# Side-chain choices in a minibinder against a bS18 acetyltransferase

The site on this target, the [ribosomal protein bS18]-alanine N-acetyltransferase from Actinomycetota, mixes greasy and charged chemistry. Its helices present tryptophans, alanines and leucines interspersed with glutamates, while the adjoining loops and strands add further aromatic and polar groups. A binder has to cover the nonpolar surface without cutting those polar groups off from hydrogen-bonding partners.

Target sequence: MPVTSATIRSMQWSDVESVVALEQQLFPVDAWSPEAFWAELALVPQTRCYIVAVDSHEQIVGYAGLFNAGSDADIQTVAVAPDAQGRGIGRLLLRSLLDTARSRGSSRVFLEVRSDNASAMAMYLAHGFEQLNVRRDYYAPGVDAVVMRLMVGHE

Starting minibinder, 73 residues: DLEERLRRLFELDEEEFLEVAREVFEEMGGDIEAFLRLVARVMKNAEEYRERIRKLFDKFPEIQEAFNRRRRR

The predicted pose of the binder on its target:
């Protein structure tokens, strides 16, 4: 399914209020605070890349963030508004972060994903991520953190 | 007291603010989330918070390391 009418751009300070509203909707127990997002943006572009997906009405429907250090990068978050899920927006966000990681010289990209998030797992596997480790009950009893890694090609 | 000390320094001396903020971070036991909330309370706006946090992270790598190791969602 192609992504229709959504575009990717850099996250700005003025976006944080909207991003936090989505964050609280998506992660009601452990949402990041506005202060945490502000601190992430303070590290752009040196060790961070933060992006938003915007629909045709200028509404933020997704966001994502990358941490890079040396030859390693971590995908910090990839989030899509509930009413916008299933339309390829997560894949668009992911690919944008991977392009940035490559352009900044990363050779390995890591992430952690909830074991109960089958759609995210499928997306990461489809992009070449491999499972490295499982941190049992990390998020809740029976909900593990699956640690995944992508080796960035340089053939 | 810690908040009031930082609030006075915020307006007066950026360099002293950074040094005292590091001491406050240590007194809070390296609790990065509580520390960031305290710093945000003494700033006038998000832009000033961003600039001061960037300078803190640049000057004191241990604070940035604590931030980088935050629990994921």
């Amino acid at each position: 399914m192609p992504v229709t009418s959504a575009t990717i751009r850099s996250m700005q300070w003025s976006d944080v209020e909207s991003v936090v509203a989505l964050e609280q909707q998506l992660f009601p127990v452990d949402a990041w605070s506005p202060e945490a997002f502000w601190a992430e943006l303070a590290l752009v572009p040196q060790t961070r890349c933060y992006i938003v997906a915007v629909d045709s009405h200028e509404q933020i429907v997704g966001y994502a963030g990358l941490f890079n250090a040396g030859s390693d990068a971590d995908i910090q978050t990839v989030a899509v508004a509930p009413d916008a899920q299933g339309r390829g927006i997560g894949r668009l966000l992911l690919r944008s972060l991977l392009d940035t990681a490559r352009s900044r010289g990363s050779s390995r990209v890591f992430l952690e994903v909830r074991s109960d998030n089958a759609s995210a797992m499928a997306m990461y596997l489809a992009h070449g991520f491999e499972q490295l480790n499982v941190r049992r009950d990390y998020y809740a009893p029976g909900v593990d953190a699956v640690v995944m890694r992508l080796m960035v090609g340089h053939e | 007291d810690l908040e009031e000390r930082l609030r006075r320094l915020f307006e007066l001396d950026e360099e002293e603010f950074l040094e005292v903020a590091r001491e406050v971070f240590e007194e809070m036991g390296g609790d990065i989330e509580a520390f960031l909330r305290l710093v945000a309370r003494v700033m006038k706006n998000a832009e000033e918070y961003r600039e001061r946090i960037r300078k803190l992270f640049d000057k004191f790598p241990e604070i940035q390391e604590a931030f980088n190791r935050r629990r994921r969602r």

All structures and binding effects here were computed, and only experiments could confirm them. Each variant was compared with the parent sequence, the best design up to that point, and its substitutions were carried forward only where stated. Substitutions always refer to the binder.

## 1. p.Ile53Ser/p.Phe67Leu/p.Arg73Ile

With p.Ile53Ser/p.Phe67Leu/p.Arg73Ile in place, the target was predicted to be held far more weakly, and no reliable complex emerged. In the parent, binder Ile53 had rested on target Ala39, binder Phe67 had covered target Ala36, Ala39, Glu40 and Leu43, and the terminal Arg73 had lain against target Phe27, Asp30 and Trp32. Shrinking both helical side chains probably removed important nonpolar cover, although blame could not be assigned to any single substitution.

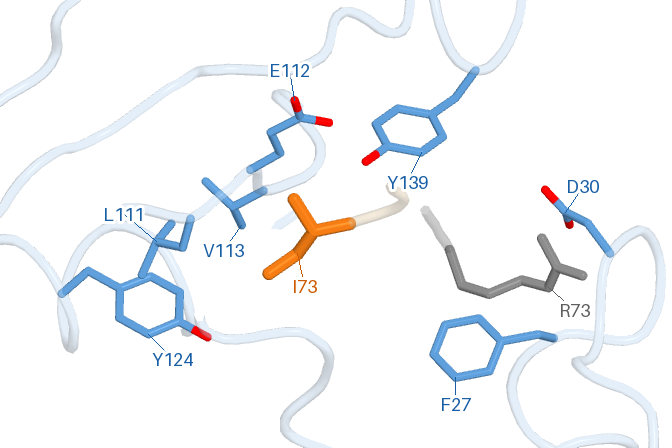
The p.Arg73Ile site near target Phe27, Asp30 and Tyr139, with the variant laid onto the parent's pose, the old side chain gray, the new one orange and target residues blue. Here and below, any dashes link polar atoms that lie close in one sampled model; only those that persist from model to model count as bonds in the text.

## 2. p.Ala46His/p.Phe67Val/p.Arg73Asp

Applied to this binder, p.Ala46His/p.Phe67Val/p.Arg73Asp yielded a much looser predicted binder, again without a dependable pose. Binder Ala46 had touched target Trp13. Valine could hardly match the reach of binder Phe67, and Asp73 reversed a charge that had sat beside target Asp30. Any of these changes might have contributed.

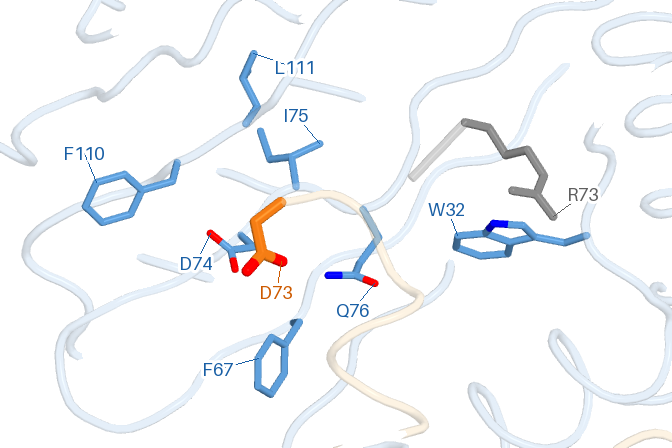
The p.Arg73Asp site near target Trp32, Asp74 and Gln76, with the variant laid onto the parent's pose.

## 3. p.Ala40Glu

For p.Ala40Glu, predicted binding held steady against the parent sequence. Binder Ala40, in helix 3, had touched target Glu35. The glutamate kept that contact and reached target Trp38, but brought its negative charge close to Glu35. Added contact and repulsion may have cancelled.

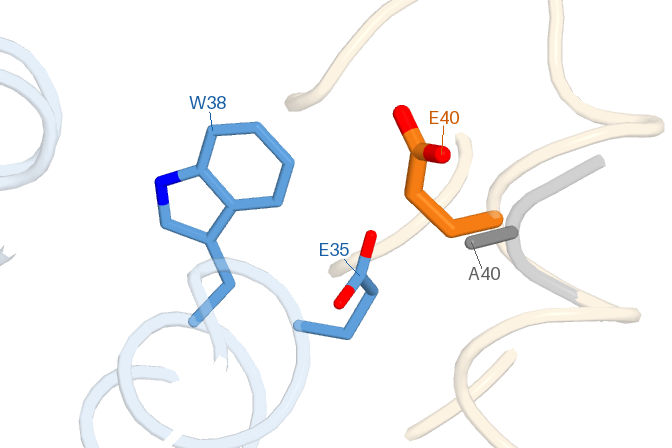
The p.Ala40Glu site with target Glu35 and Trp38.

## 4. p.Arg73Val

Our model estimated that p.Arg73Val diminished binding. The binder's last residue left target Phe27, Asp30 and Trp32 for target Ile75, Gln76, Leu111, Glu112 and Tyr124. Binder Arg72 gained a salt bridge to target Glu23 and contact with Phe27, and binder Arg54 hydrogen-bonded to the backbone of target Ala42. These gains apparently did not repay the move, suggesting that a small nonpolar residue was a poor match for the aromatic, acidic patch.

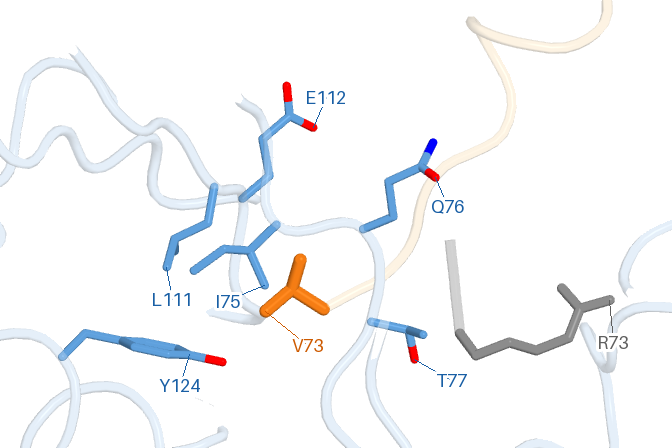
The p.Arg73Val site with target Ile75, Gln76, Leu111, Glu112 and Tyr124, with the old binder laid onto the new pose.

## 5. p.Ala46Pro/p.Arg54Ala/p.Arg73His

Once p.Ala46Pro/p.Arg54Ala/p.Arg73His was introduced, the target was expected to be held more tightly, and this variant became the parent sequence. Binder Pro46 kept alanine's contact with target Trp13 and added Trp38. Proline is well tolerated near the start of a helix, as here in helix 4, and its ring sits well against aromatic faces. Binder position 54 only grazed target Ala42, before and after.

Binder His73 stayed against target Phe27, Asp30 and Trp32 and reached Thr77. It also hydrogen-bonded to target Glu23, Trp32 and the Asp30 backbone, while its own backbone paired with that of target Gln76. A polar aromatic ring plausibly suited this mixed patch, but its share of the gain was not isolated.

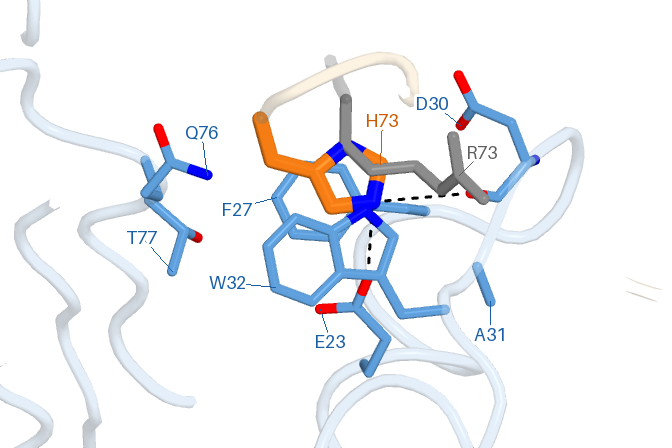
The p.Arg73His site with target Glu23, Phe27, Asp30, Trp32, Gln76 and Thr77.

## 6. p.Glu47Gln

Introducing p.Glu47Gln gave a looser binder in the prediction. Binder Glu47, in helix 4, had made no consistent contact, and glutamine only brushed target Trp13. Nearby, binder Arg50 lost its contact with target Leu41. These small shifts did not clearly explain the decline.

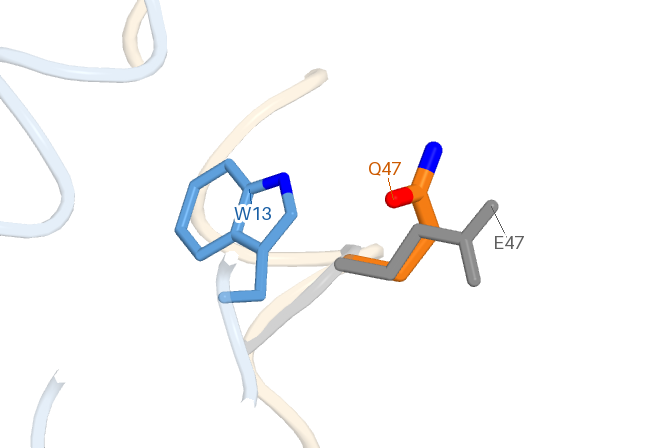
The p.Glu47Gln site with target Trp13.

## 7. p.Arg72Lys

With p.Arg72Lys, computed binding stayed level with the parent sequence. Both side chains at this tail position lay against target Asp74 and Gln76 and formed a salt bridge with Asp74. Lysine gave up the hydrogen bond to Gln76 and gained a salt bridge to target Glu112, apparently an even trade.

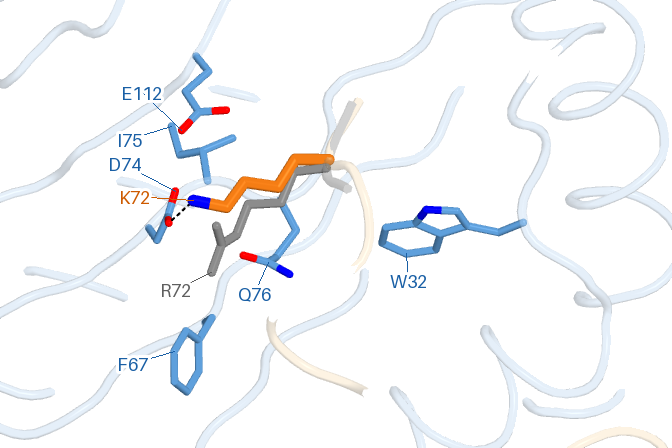
The p.Arg72Lys site with target Asp74, Gln76 and Glu112.

## 8. p.Leu36Gly

By our model's estimate, p.Leu36Gly sharply diminished binding and left the binder without a credible placement. Binder Leu36 had only skimmed target Glu35, Ala36 and Ala39, so lost contact alone seemed insufficient as an explanation. Glycine destabilizes helices and leaves a gap where leucine stood, and it may have undermined helix 3.

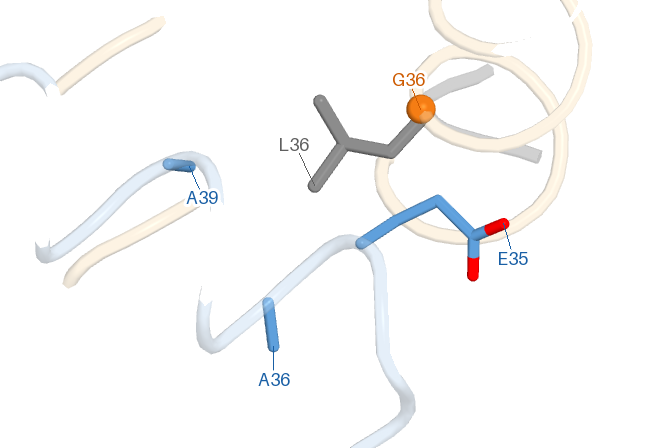
The p.Leu36Gly site with target Glu35, Ala36 and Ala39.

## 9. p.Asn68Gln/p.Arg70Met/p.Arg71Glu

Had p.Asn68Gln/p.Arg70Met/p.Arg71Glu been adopted, the predicted hold on the target would have been far weaker, and no trustworthy pose was found. Binder Asn68 had hydrogen-bonded to target Arg48 and touched target Phe67. Binder Arg70 had formed a salt bridge with target Glu40, while binder Arg71 had formed one with target Asp30 and hydrogen-bonded to the backbone of target Tyr138. Neutralizing one arginine and reversing the other's charge probably worked against this acidic surface, though the substitutions were not tested separately.

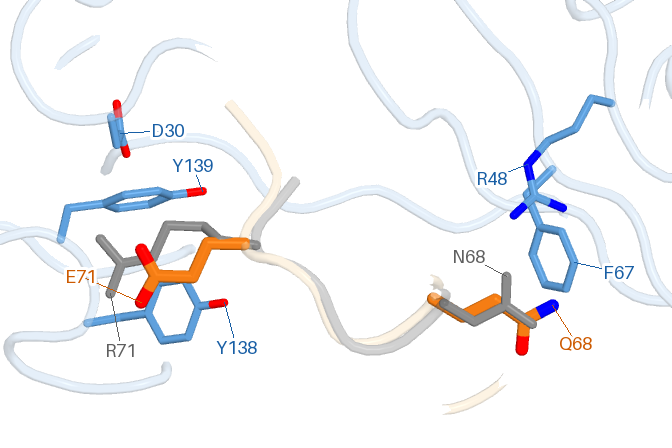
The p.Arg71Glu and p.Asn68Gln sites with target Asp30, Arg48, Phe67, Tyr138 and Tyr139.

## 10. p.Arg50Ile

On its own, p.Arg50Ile yielded a far tighter predicted binder, which became the parent sequence. Binder Arg50, in helix 4, had lain against target Leu41 and Ala42. Isoleucine kept both and added target Trp13 and Trp38. This patch is largely nonpolar, so a compact hydrocarbon probably filled it without the cost of partly burying a charge.

Elsewhere, binder Glu47 met target Trp13, binder Ile53 met target Ala42, and binder Gln64 met target Leu43, consistent with closer seating. Binder His73 lost its hydrogen bond to the target Asp30 backbone.

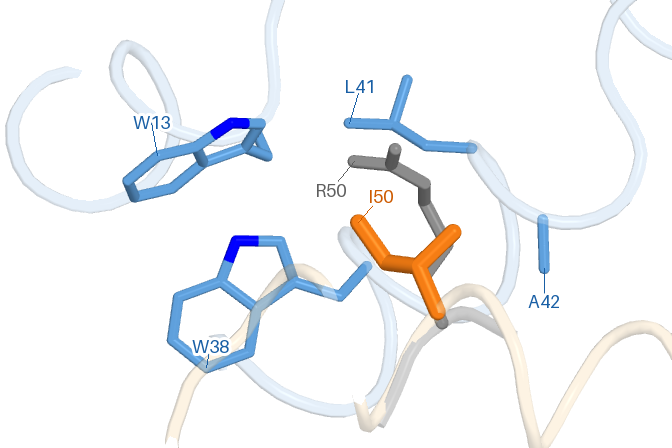
The p.Arg50Ile site with target Trp13, Trp38, Leu41 and Ala42.

## 11. p.Arg8Ala/p.Lys44Gly/p.Arg72Leu

Under p.Arg8Ala/p.Lys44Gly/p.Arg72Leu, modelled binding held steady. Binder positions 8 and 44 made no lasting target contact in either form. Binder Leu72 kept arginine's contact with target Gln76 and added Trp32. Binder His73 came against target Glu23 but lost Asp30, and the tail's backbone hydrogen bonds to target Trp32 and Gln76 disappeared. The tail seemed to exchange one set of contacts for another of similar worth.

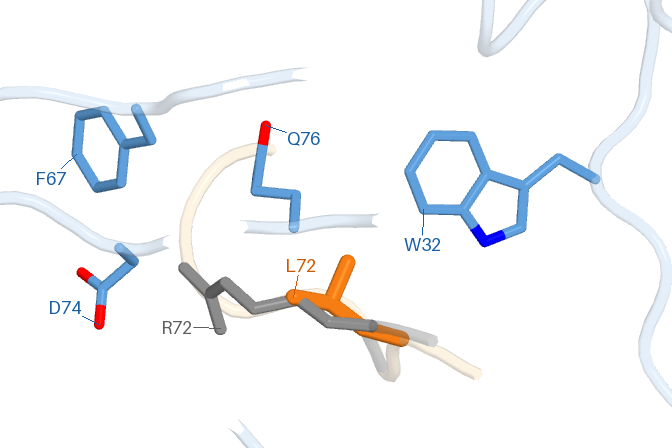
The p.Arg72Leu site with target Trp32, Phe67, Asp74 and Gln76.

## 12. p.Glu48Ile

Our model estimated that p.Glu48Ile left binding essentially unchanged. Although binder position 48 lay in helix 4, neither side chain engaged the target, so the added hydrophobic surface presumably had nothing there to cover.

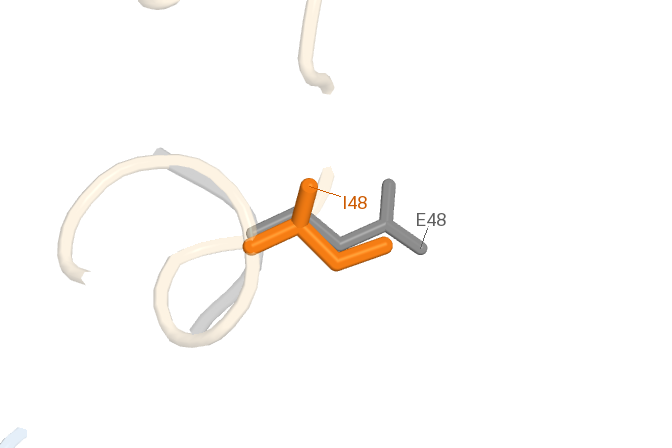
The p.Glu48Ile site, with no target residue close enough to be drawn.

## 13. p.Gln64Glu

With p.Gln64Glu in place, the target was predicted to be held about equally tightly. Both residues, in binder helix 5, leaned on target Leu43. Their similar shape probably preserved that contact, and the new charge formed no salt bridge with the target.

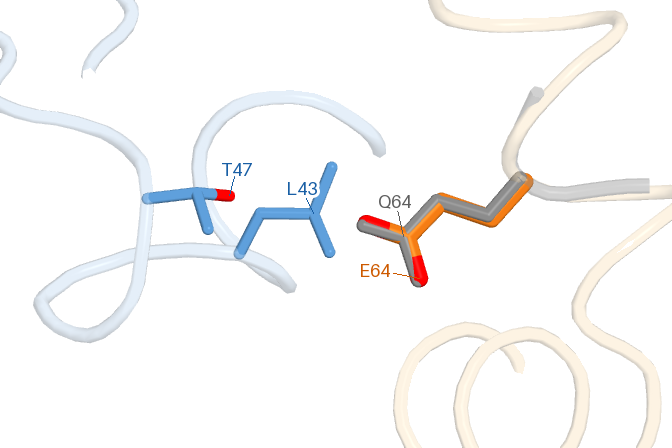
The p.Gln64Glu site with target Leu43 and Thr47.

## 14. p.Phe57Tyr

Applied to the parent sequence, p.Phe57Tyr yielded a much looser binder in the model. Binder Phe57, in helix 4, had covered target Ala39 and Leu43, whereas tyrosine retained only Leu43. Binder Gln64, Phe67 and Arg70 lost contact with target Leu43, Glu40 and Trp32, respectively. New contacts from binder Tyr49 to target Ala39 and from Arg70 to target Ala36 did not make up for this. The added hydroxyl probably found neither room nor a polar partner and shifted the surrounding packing.

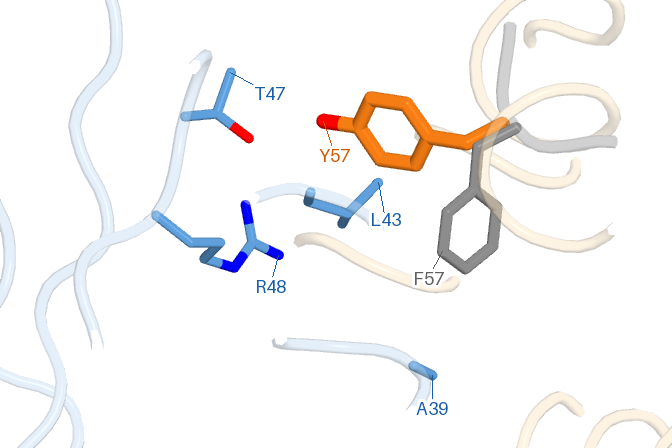
The p.Phe57Tyr site with target Ala39, Leu43, Thr47 and Arg48.

## 15. p.Arg37Ala

For p.Arg37Ala, expected binding remained on a par with the parent sequence. Binder Arg37, in helix 3, had only glanced off target Glu35, and alanine did the same. The arginine had formed no salt bridge with Glu35, which may be why its charge was dispensable.

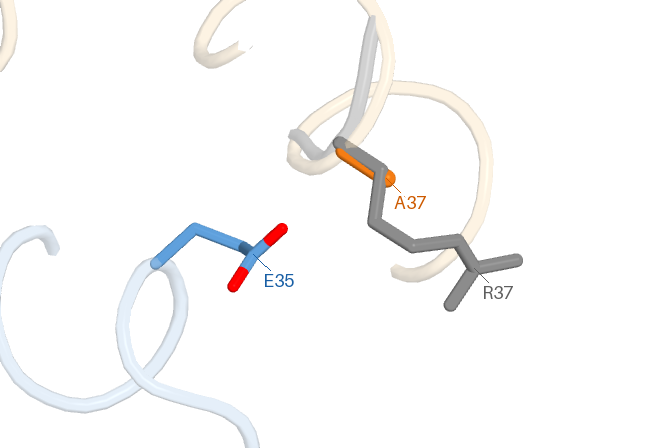
The p.Arg37Ala site with target Glu35.

## 16. p.Arg37Lys/p.Ala40His/p.Arg72Leu

Our model estimated that p.Arg37Lys/p.Ala40His/p.Arg72Leu boosted binding, and this variant became the parent sequence. Binder Lys37 made the salt bridge to target Glu35 that arginine had not. Binder His40 turned alanine's simple contact with Glu35 into a hydrogen bond and also reached target Trp38.

Binder Leu72 again added target Trp32 to its Gln76 contact, while binder Arg71 lost its hydrogen bonds to Trp32 and the target Tyr138 backbone. Because Leu72 had already appeared in a neutral variant, the pair around Glu35 was the likelier source of the gain, although no variant isolated it.

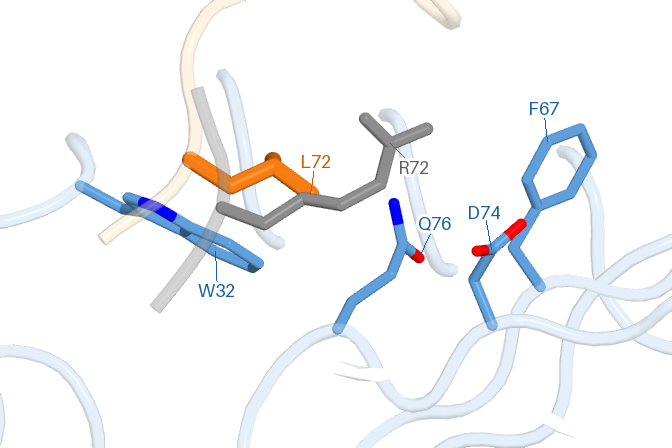
The p.Arg72Leu site with target Trp32, Phe67, Asp74 and Gln76.

## 17. p.Phe67Met/p.Asn68Asp/p.Arg70Asn

Had p.Phe67Met/p.Asn68Asp/p.Arg70Asn been adopted, the target was expected to be held more weakly. Binder Met67 still covered target Ala36, Ala39 and Glu40 but missed Leu43. Binder Asp68 replaced a hydrogen bond to target Arg48 with a salt bridge. Binder Asn70 escaped arginine's like-charge approach to Arg48, but lost the salt bridge to target Glu40 and only brushed Trp32. The bridge from binder Lys37 to target Glu35 also vanished. Together, the losses apparently outweighed the better charge match at Arg48.

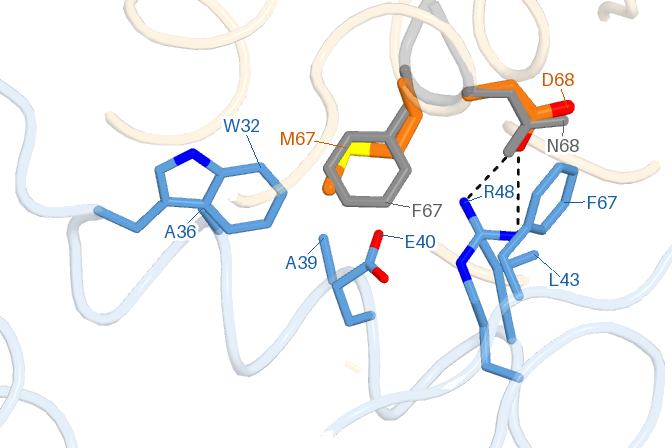
The p.Phe67Met and p.Asn68Asp sites with target Ala36, Ala39, Glu40, Leu43, Arg48 and Phe67.

## The final design and what the target wants

Variant 16 was the best overall, with a confidently modelled interface and far stronger predicted binding than the start. It carried p.Arg37Lys/p.Ala40His/p.Ala46Pro/p.Arg50Ile/p.Arg54Ala/p.Arg72Leu/p.Arg73His.

Final sequence: DLEERLRRLFELDEEEFLEVAREVFEEMGGDIEAFLKLVHRVMKNPEEYIERIAKLFDKFPEIQEAFNRRRLH

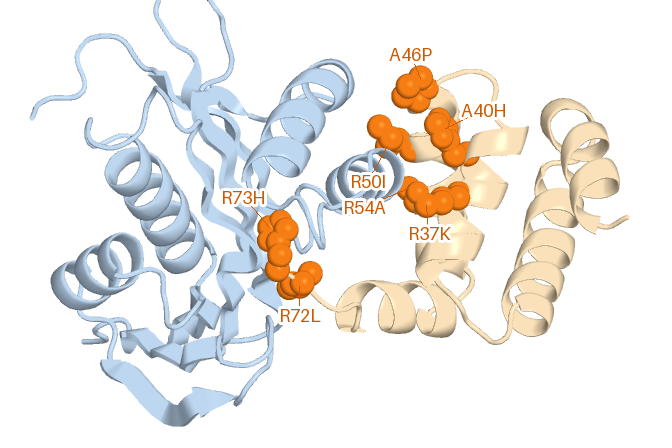
The whole final complex, with the target pale blue, the binder pale orange and side chains that differ from the start shown as orange spheres.

The predictions favored nonpolar cover of the target's helical face. The clearest evidence was for binder Ile50 against target Trp13, Trp38 and Ala42, and binder Phe57 against target Ala39 and Leu43. Binder Pro46, Ile53 and Phe67 extended that cover, though none was tested alone. Every variant that replaced binder Phe67 fared worse.

Around this core, the predictions favored partners for the target's acids: binder Lys37 and His40 at Glu35, Arg70 at Glu40, and His73 at Glu23, beside target Phe27 and Trp32. The evidence for each came from combined substitutions. Binder positions 8, 44, 48, 64 and 72 tolerated the changes tried.

The predictions argued against glycine at binder position 36, glutamine at 47, arginine at 50, tyrosine at 57 and valine at 73. With less certainty, they also argued against removing the positive charges of binder Arg70 and Arg71.